Researcher: What surface does this 91-residue minibinder cover on phosphoribosyl-AMP cyclohydrolase?

Target: MAFDPATLRYDDRGLIPAIAQDHASGAVLMLAWMNAAAVAATLASGQVTYWSRSRQAFWVKGETSGHRQRLVEMRLDCDRDCLLLLVEQTGPACHTNRQSCFYTALRDGAEAEILAPLA

Starting binder: SKAKYALFFIRELKKVDKPNEKLSMGTIILDILKDYAKEGKDDKEFYNAYLELKKAVEEAKKTGKLDKKKSKKIISKLIKAFKKYAKKNGQ

Here is the predicted structure of the unmutated complex.
Amino acid sequence: MAFDPATLRYDDRGLIPAIAQDHASGAVLMLAWMNAAAVAATLASGQVTYWSRSRQAFWVKGETSGHRQRLVEMRLDCDRDCLLLLVEQTGPACHTNRQSCFYTALRDGAEAEILAPLA
Amino acid sequence: SKAKYALFFIRELKKVDKPNEKLSMGTIILDILKDYAKEGKDDKEFYNAYLELKKAVEEAKKTGKLDKKKSKKIISKLIKAFKKYAKKNGQ
Repeated sequence: MAFDPATLRYDDRGLIPAIAQDHASGAVLMLAWMNAAAVAATLASGQVTYWSRSRQAFWVKGETSGHRQRLVEMRLDCDRDCLLLLVEQTGPACHTNRQSCFYTALRDGAEAEILAPLA
Repeated sequence: SKAKYALFFIRELKKVDKPNEKLSMGTIILDILKDYAKEGKDDKEFYNAYLELKKAVEEAKKTGKLDKKKSKKIISKLIKAFKKYAKKNGQ
């Protein structure tokens, strides 16, 4: 069945959450948001493009930093309201220079950093 | 086919009224269509529509101004031309 980006279940602001996962390591890298145009751009180009809620603008991941996410596969969840992006990540995914934005664990009632910035 | 997603994006671009967002989307679609335009140089309708958008984006970056009516005509022409080009070339 042919896929149409309009058939995804966007929220009331026209956005769908997208989880980026490193296709080789399986590491969950980050979560960001897409509108239908961002989904289409990502599928058309193979370069992951998000919608920045704070800037109200498109964001081609790594366009400035070079830390691009090349799309290997886009998956949708069972309710069609979330995307999983299997990506080839160049360099750190997080603006903190870490492999993943999920670098703080909640353990024994405290915050613990579990990923250091890359050298 | 990736062509249908490019076409979807161009249709979304046509709907956008905010000049800065429209300019940003114009830049994105020029990059997406770059390889299609290189391969499709002999399709005059498509290639000229691509160049017309490219010129409009370049002018908007220089002047900081975007003519809504002119840009809508350019985008509509590109939609028609790219749709025909993609269909003819099995994309």

Modeller: A largely nonpolar one. The target's Ala36, Ala37, Ala40, Ala41 and Ala44 form a helical face, flanked by its Phe3 and Pro5 and by strands bearing Trp51, Phe58 and Val60. The binder's first helix presents Tyr5, Phe8 and Phe9, and its second Glu21, Met25, Ile28 and Ile32. All structures and binding changes here are computed, not measured.

Researcher: The first trial changes binder phenylalanine 8 to histidine and phenylalanine 9 to alanine. Is predicted binding better, worse or the same?

Modeller: Worse. His8 keeps target Pro5 and Ala40 but loses Ala6 and Ala36, while position 9 trades target Ala37 and Ala41 for Ala40. Reduced nonpolar coverage may outweigh contacts gained elsewhere.

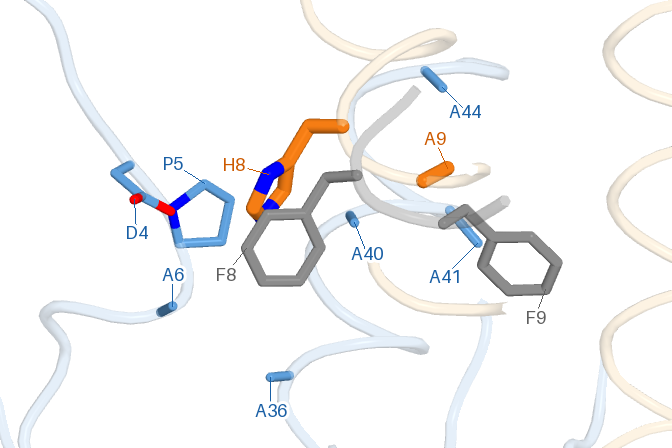
Phenylalanine 8 to histidine and phenylalanine 9 to alanine, with old side chains gray, new ones orange, and target residues including Pro5 and Ala40 blue. Throughout, dashed lines are the polar contacts of just the one model drawn; a bond that most other predictions lack is treated as absent in the text.

Researcher: Tighter or looser after phenylalanine 9 to aspartate and isoleucine 32 to leucine?

Modeller: Much looser, by prediction, with no reliable placement. Both original residues touch target Ala41, and burying aspartate's charge against alanines is probably costly.

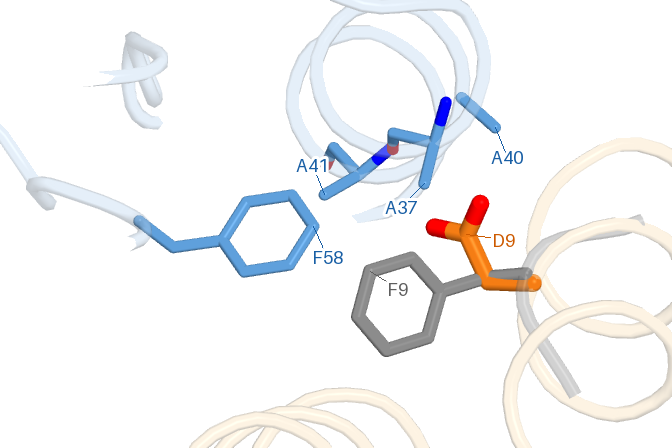
Phenylalanine 9 to aspartate, overlaid on the earlier pose near target Ala37 and Ala41.

Researcher: Where does tyrosine 5 to isoleucine with phenylalanine 8 to tyrosine stand against the running best?

Modeller: Far behind, with no dependable predicted complex. Tyr5 spans target Phe3, Pro5, Ala40, Leu43 and Ala44, a reach isoleucine probably cannot match.

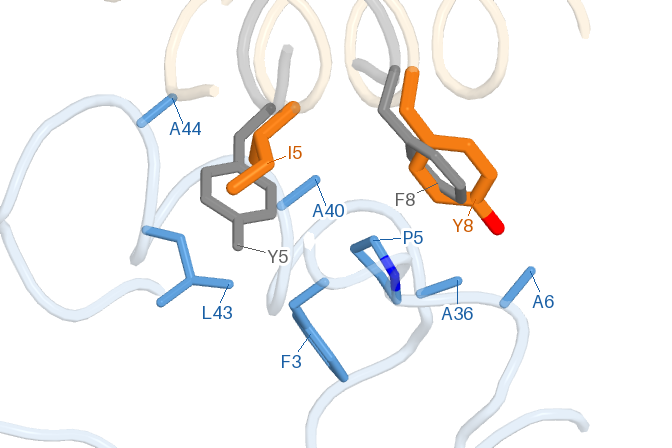
Tyrosine 5 to isoleucine and phenylalanine 8 to tyrosine, beside target Phe3, Pro5 and Ala40.

Researcher: Is alanine 6 to valine with phenylalanine 9 to glutamine better, worse or the same?

Modeller: Far worse in the model, and the binding position is uncertain. Binder Ala6 only grazes target Ala44. Valine might crowd that spot, while glutamine brings an amide to a nonpolar patch.

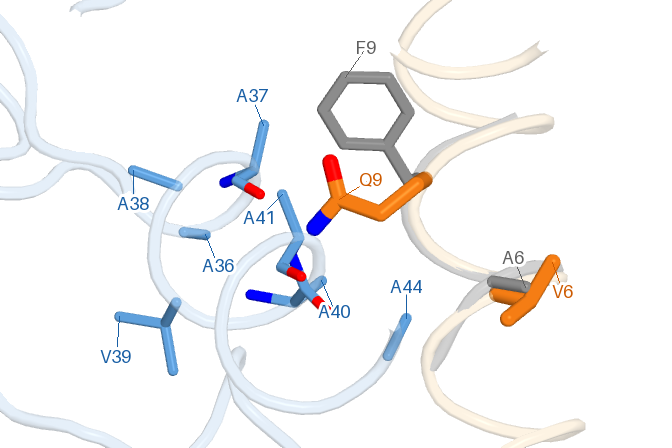
Alanine 6 to valine and phenylalanine 9 to glutamine, overlaid on the earlier pose near target Ala37, Ala41 and Ala44.

Researcher: Tighter or looser with phenylalanine 9 to valine and isoleucine 32 to methionine?

Modeller: Looser, as modelled. Val9 contacts target Ala40 and Ala41, and Met32 keeps target Ala41 but loses Ala44. New hydrogen bonds from Tyr5 and Ser24 to the target backbone apparently don't compensate.

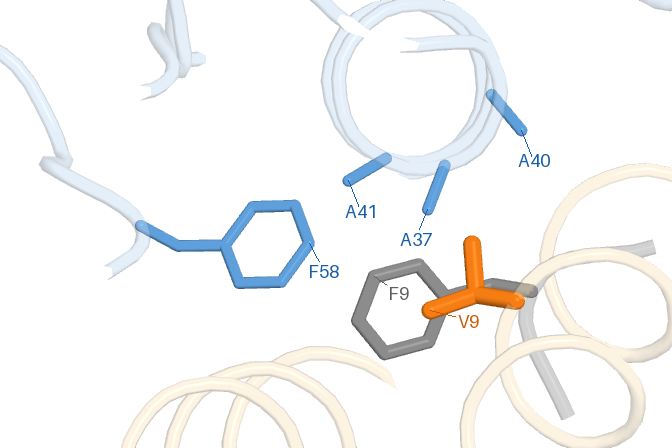
Phenylalanine 9 to valine, beside target Ala37, Ala40 and Ala41.

Researcher: Where does tyrosine 5 to isoleucine with phenylalanine 9 to isoleucine land?

Modeller: Far behind in predicted binding, without a credible pose. The rings covering the target from Phe3 to the alanine face are gone, suggesting that nonpolar character alone is insufficient.

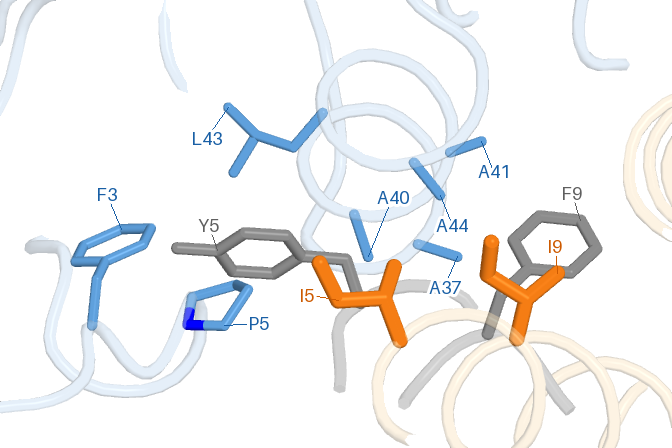
Tyrosine 5 to isoleucine and phenylalanine 9 to isoleucine, near target Phe3, Ala41 and Ala44.

Researcher: Is phenylalanine 9 to tryptophan with glutamate 21 to tryptophan better, worse or unchanged?

Modeller: Much worse by prediction, with no trustworthy arrangement. Phe9 lies against the target helix and Glu21 against target Trp51. Larger rings may not fit there.

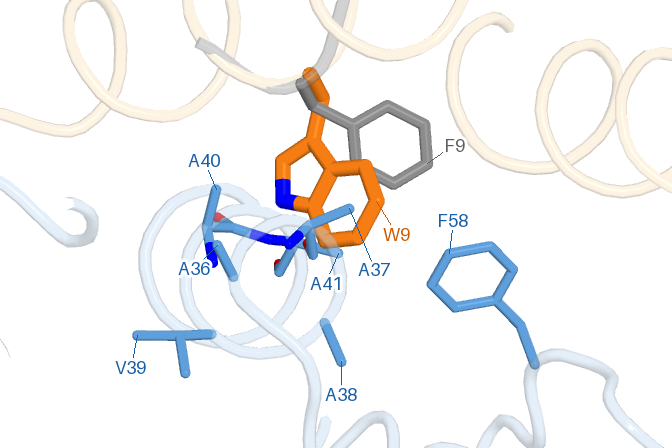
Phenylalanine 9 to tryptophan, overlaid on the earlier pose near target Ala37, Ala41 and Phe58.

Researcher: Tighter or looser after phenylalanine 9 to valine and isoleucine 75 to valine?

Modeller: Neither, really, in the model, so the start remains the running best. Val9 again meets target Ala40 and Ala41, Ser24 hydrogen-bonds to target Phe58's backbone, and position 75 makes no lasting target contact. The Phe9 ring seems dispensable, which casts suspicion on Met32 in the earlier valine trial.

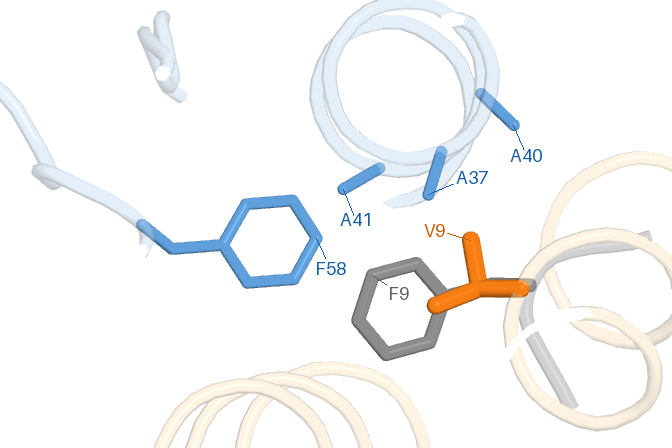
Phenylalanine 9 to valine, near target Ala40, Ala41 and Phe58.

Researcher: Where does tyrosine 5 to glutamate with phenylalanine 9 to histidine stand?

Modeller: Far behind, as computed, and the interface is unresolved. Both original rings cover target alanines, whose methyl groups likely offer little to charged or polar replacements.

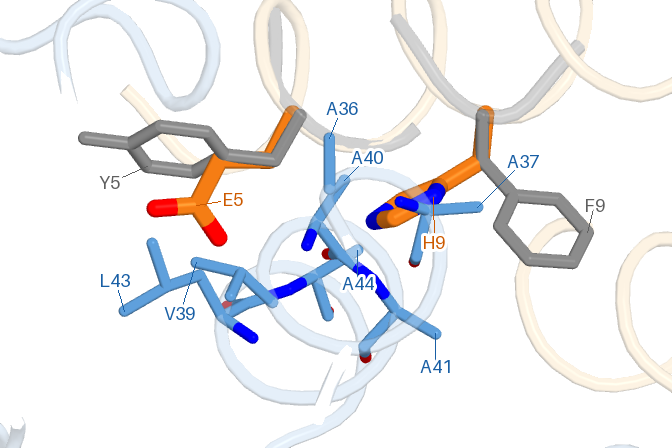
Tyrosine 5 to glutamate and phenylalanine 9 to histidine, overlaid on the earlier pose near target Ala40, Leu43 and Ala44.

Researcher: Better, worse or the same with tyrosine 5 to valine and glutamate 12 to isoleucine?

Modeller: Far worse, with no convincing predicted fit. Glu12 rests on target Ala37, which isoleucine could plausibly suit, so I suspect the loss of Tyr5's broad coverage.

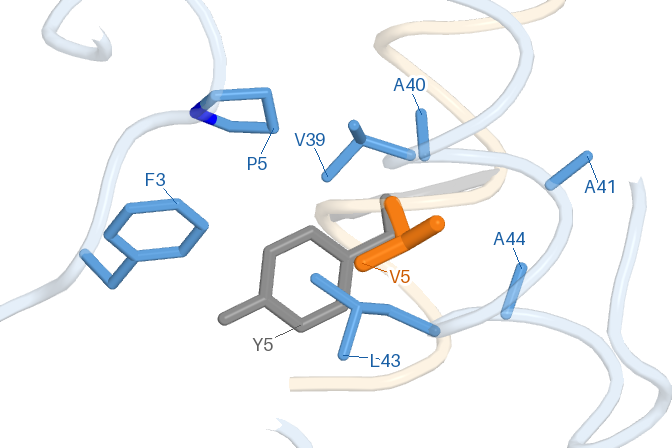
Tyrosine 5 to valine, overlaid on the earlier pose near target Phe3, Pro5 and Leu43.

Researcher: Tighter or looser after alanine 6 to isoleucine and phenylalanine 9 to tryptophan?

Modeller: Much looser, the model predicts, without placing the binder reliably. Both mutations add bulk facing the target helix, around Ala41 and Ala44, and could hold the helices apart.

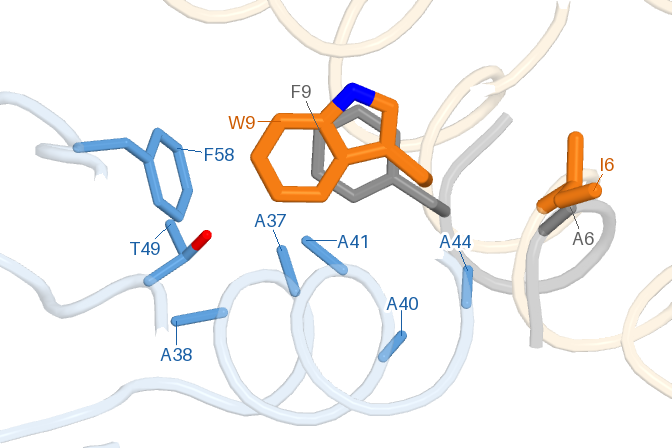
Alanine 6 to isoleucine and phenylalanine 9 to tryptophan, near target Ala41, Ala44 and Phe58.

Researcher: Where does lysine 2 to arginine with methionine 25 to phenylalanine stand?

Modeller: Ahead in predicted binding, and both are carried forward. Arg2 keeps lysine's contact with target Ala44 and adds a hydrogen bond to its backbone. Where Met25 touches only target Phe58, Phe25 also reaches the target's Ala37 and Trp51, plausibly fitting between the helix and the aromatic rings. Ser24 gains a hydrogen bond to target Phe58's backbone, though Ile28 loses target Val60. Either mutation could account for the gain.

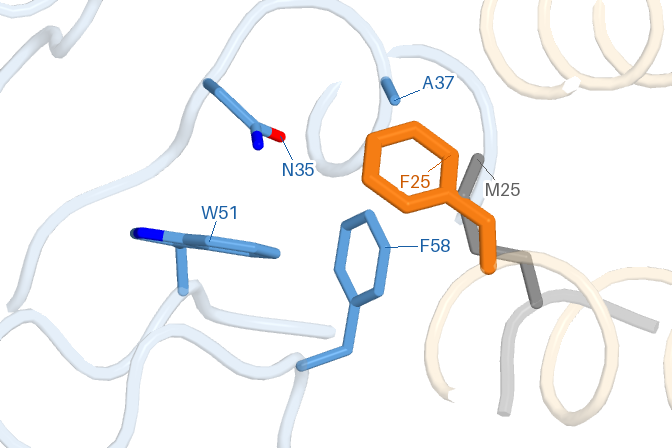
Methionine 25 to phenylalanine, among target Ala37, Trp51 and Phe58.

Researcher: Is leucine 23 to valine with isoleucine 74 to threonine better, worse or the same as this new running best?

Modeller: Far worse, as predicted. Neither position touches the target consistently, before or after, so the contacts don't explain it. The binder's own packing may suffer.

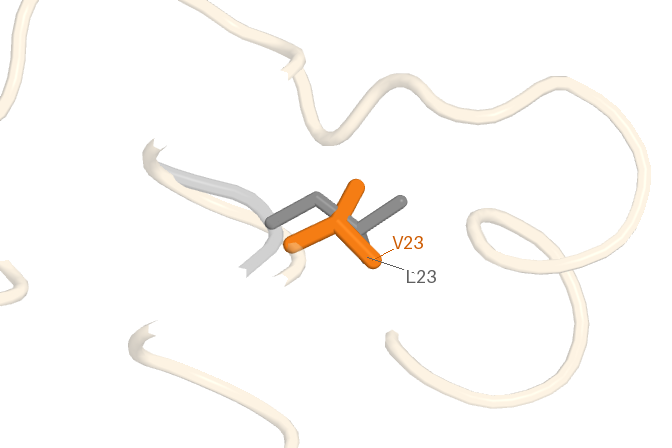
Leucine 23 to valine, with no target residue near enough to draw.

Researcher: Tighter or looser after phenylalanine 25 to leucine and leucine 66 to isoleucine?

Modeller: Much looser in the model, with no settled pose. Leu66 sits in a binder loop without steady target contact, so the likelier cause is losing the ring against target Ala37, Trp51 and Phe58.

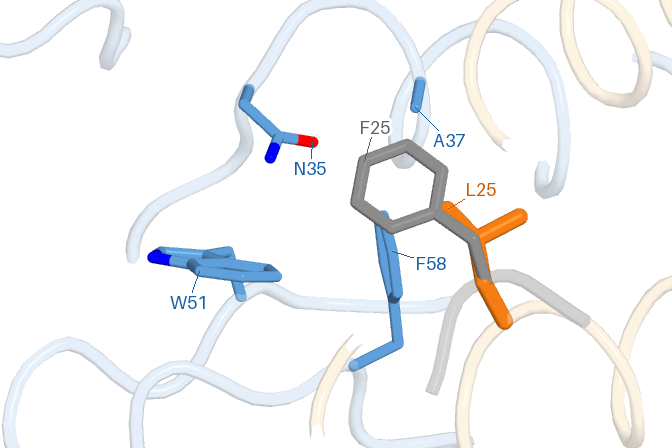
Phenylalanine 25 to leucine, beside target Ala37, Trp51 and Phe58.

Researcher: Where does tyrosine 5 to asparagine with phenylalanine 25 to leucine fall?

Modeller: Far behind by prediction, and the docking is uncertain. Short, polar asparagine seems a poor substitute against target Phe3 and Leu43, and the ring facing target Phe58 goes too.

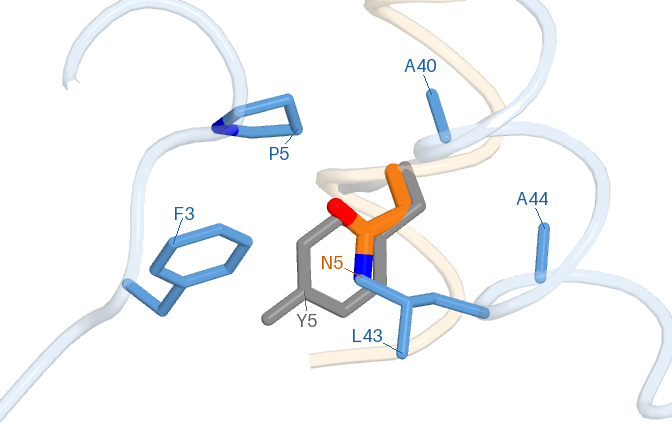
Tyrosine 5 to asparagine, near target Phe3, Pro5 and Leu43.

Researcher: Is lysine 4 to tyrosine with phenylalanine 9 to tryptophan better, worse or the same?

Modeller: Far worse, with no reliable computed complex. Lys4 just brushes target Ala2 and Phe3. Phe9 now sits among target Ala37, Ala41 and Phe58, where tryptophan may again be too large.

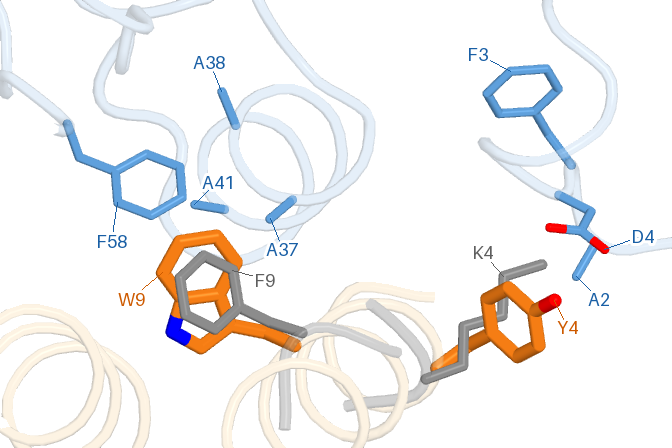
Lysine 4 to tyrosine and phenylalanine 9 to tryptophan, near target Phe3, Ala37 and Phe58.

Researcher: Tighter or looser with lysine 4 to arginine and phenylalanine 25 to leucine?

Modeller: Much looser, as modelled, with no clear placement. Arginine preserves the charge at the interface's edge, again suggesting that leucine cannot replace Phe25 against the target's aromatics.

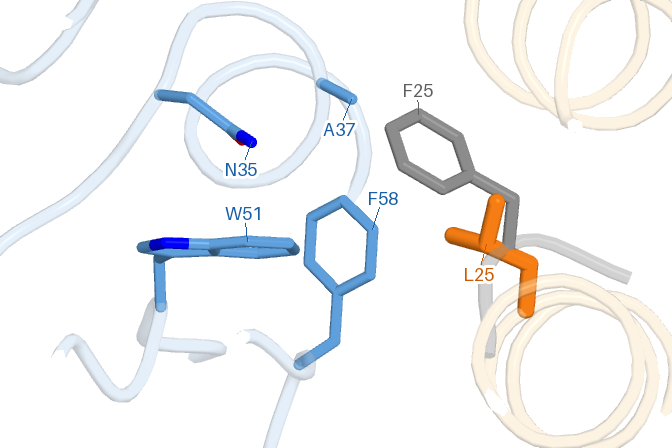
Phenylalanine 25 to leucine, near target Asn35, Trp51 and Phe58.

Researcher: Where does phenylalanine 8 to tyrosine with glutamate 12 to tryptophan stand?

Modeller: Far behind, and the predicted pose is doubtful. Phe8 covers target Pro5, Ala6, Ala36 and Ala40, where a hydroxyl might lack a partner. Tryptophan could also crowd target Ala37.

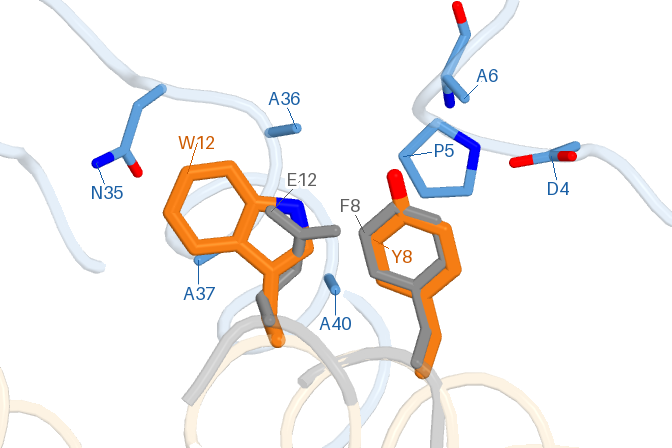
Phenylalanine 8 to tyrosine and glutamate 12 to tryptophan, near target Pro5, Ala36 and Ala37.

Researcher: Better, worse or the same after phenylalanine 9 to alanine and valine 16 to methionine?

Modeller: Better by prediction, and both are kept. Position 9 gives up target Ala37, Ala41 and Phe58 for Ala40. Met16 reaches target Phe58 from a loop where valine has no stable contact. Phe25 gains target Ala41, Glu21 gains target Phe58 and Ile28 regains target Val60, while some contacts lapse, including Tyr5's with target Ala40. Alanine may free room for its neighbours, but it also appears in the first trial's loss, so the gain belongs to the pair.

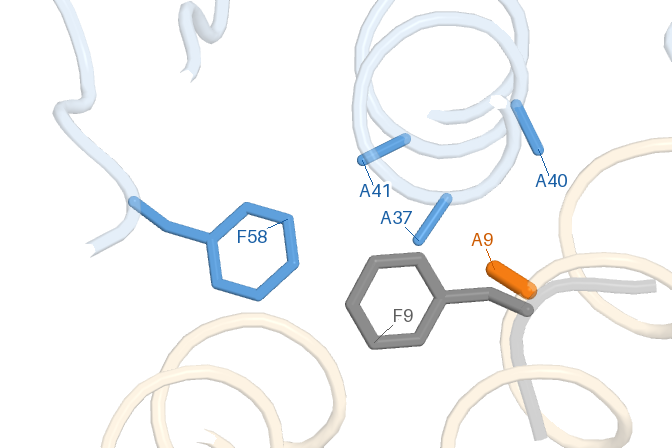
Phenylalanine 9 to alanine, beside target Ala37, Ala40, Ala41 and Phe58.

Researcher: Which design is best overall?

Modeller: The one carrying Arg2, Ala9, Met16 and Phe25. Its predicted binding is far better than the start's, and its interface is confidently modelled.

Final binder: SRAKYALFAIRELKKMDKPNEKLSFGTIILDILKDYAKEGKDDKEFYNAYLELKKAVEEAKKTGKLDKKKSKKIISKLIKAFKKYAKKNGQ

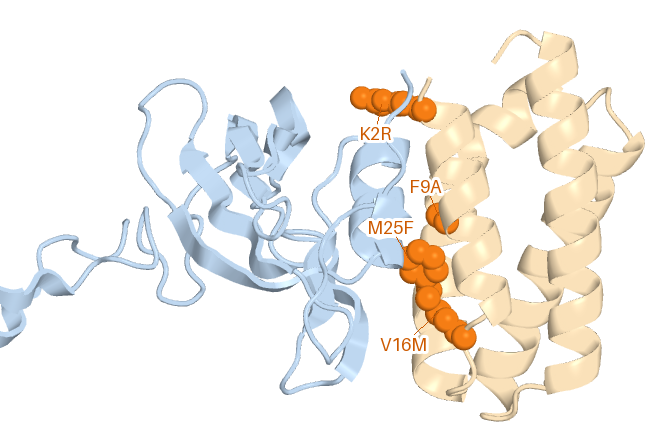
The whole final complex, with the target pale blue, the binder pale orange and side chains that differ from the start as orange spheres.

Researcher: So what does this target want from a binder?

Modeller: The predictions favor broad rings over its small nonpolar side chains: Tyr5 against target Phe3, Pro5, Leu43 and Ala44, Phe8 against target Pro5, Ala36 and Ala40, and Phe25 bridging the target's alanines and Phe58. Around them, the best design has Met16 and Ile28 on target Phe58, Ile32 on target Ala41 and Ala44, and Arg2 now hydrogen-bonded to target Ser45's backbone. Position 9 can be small and nonpolar, given suitable neighbours.

They disfavor polar residues or tryptophan at binder position 9, polar rings at 8, losing the rings at 5 or 25, and trimming nonpolar residues away from the interface, as at 23 and 74 together. Every trial pairs mutations, so these single-position preferences remain inferences.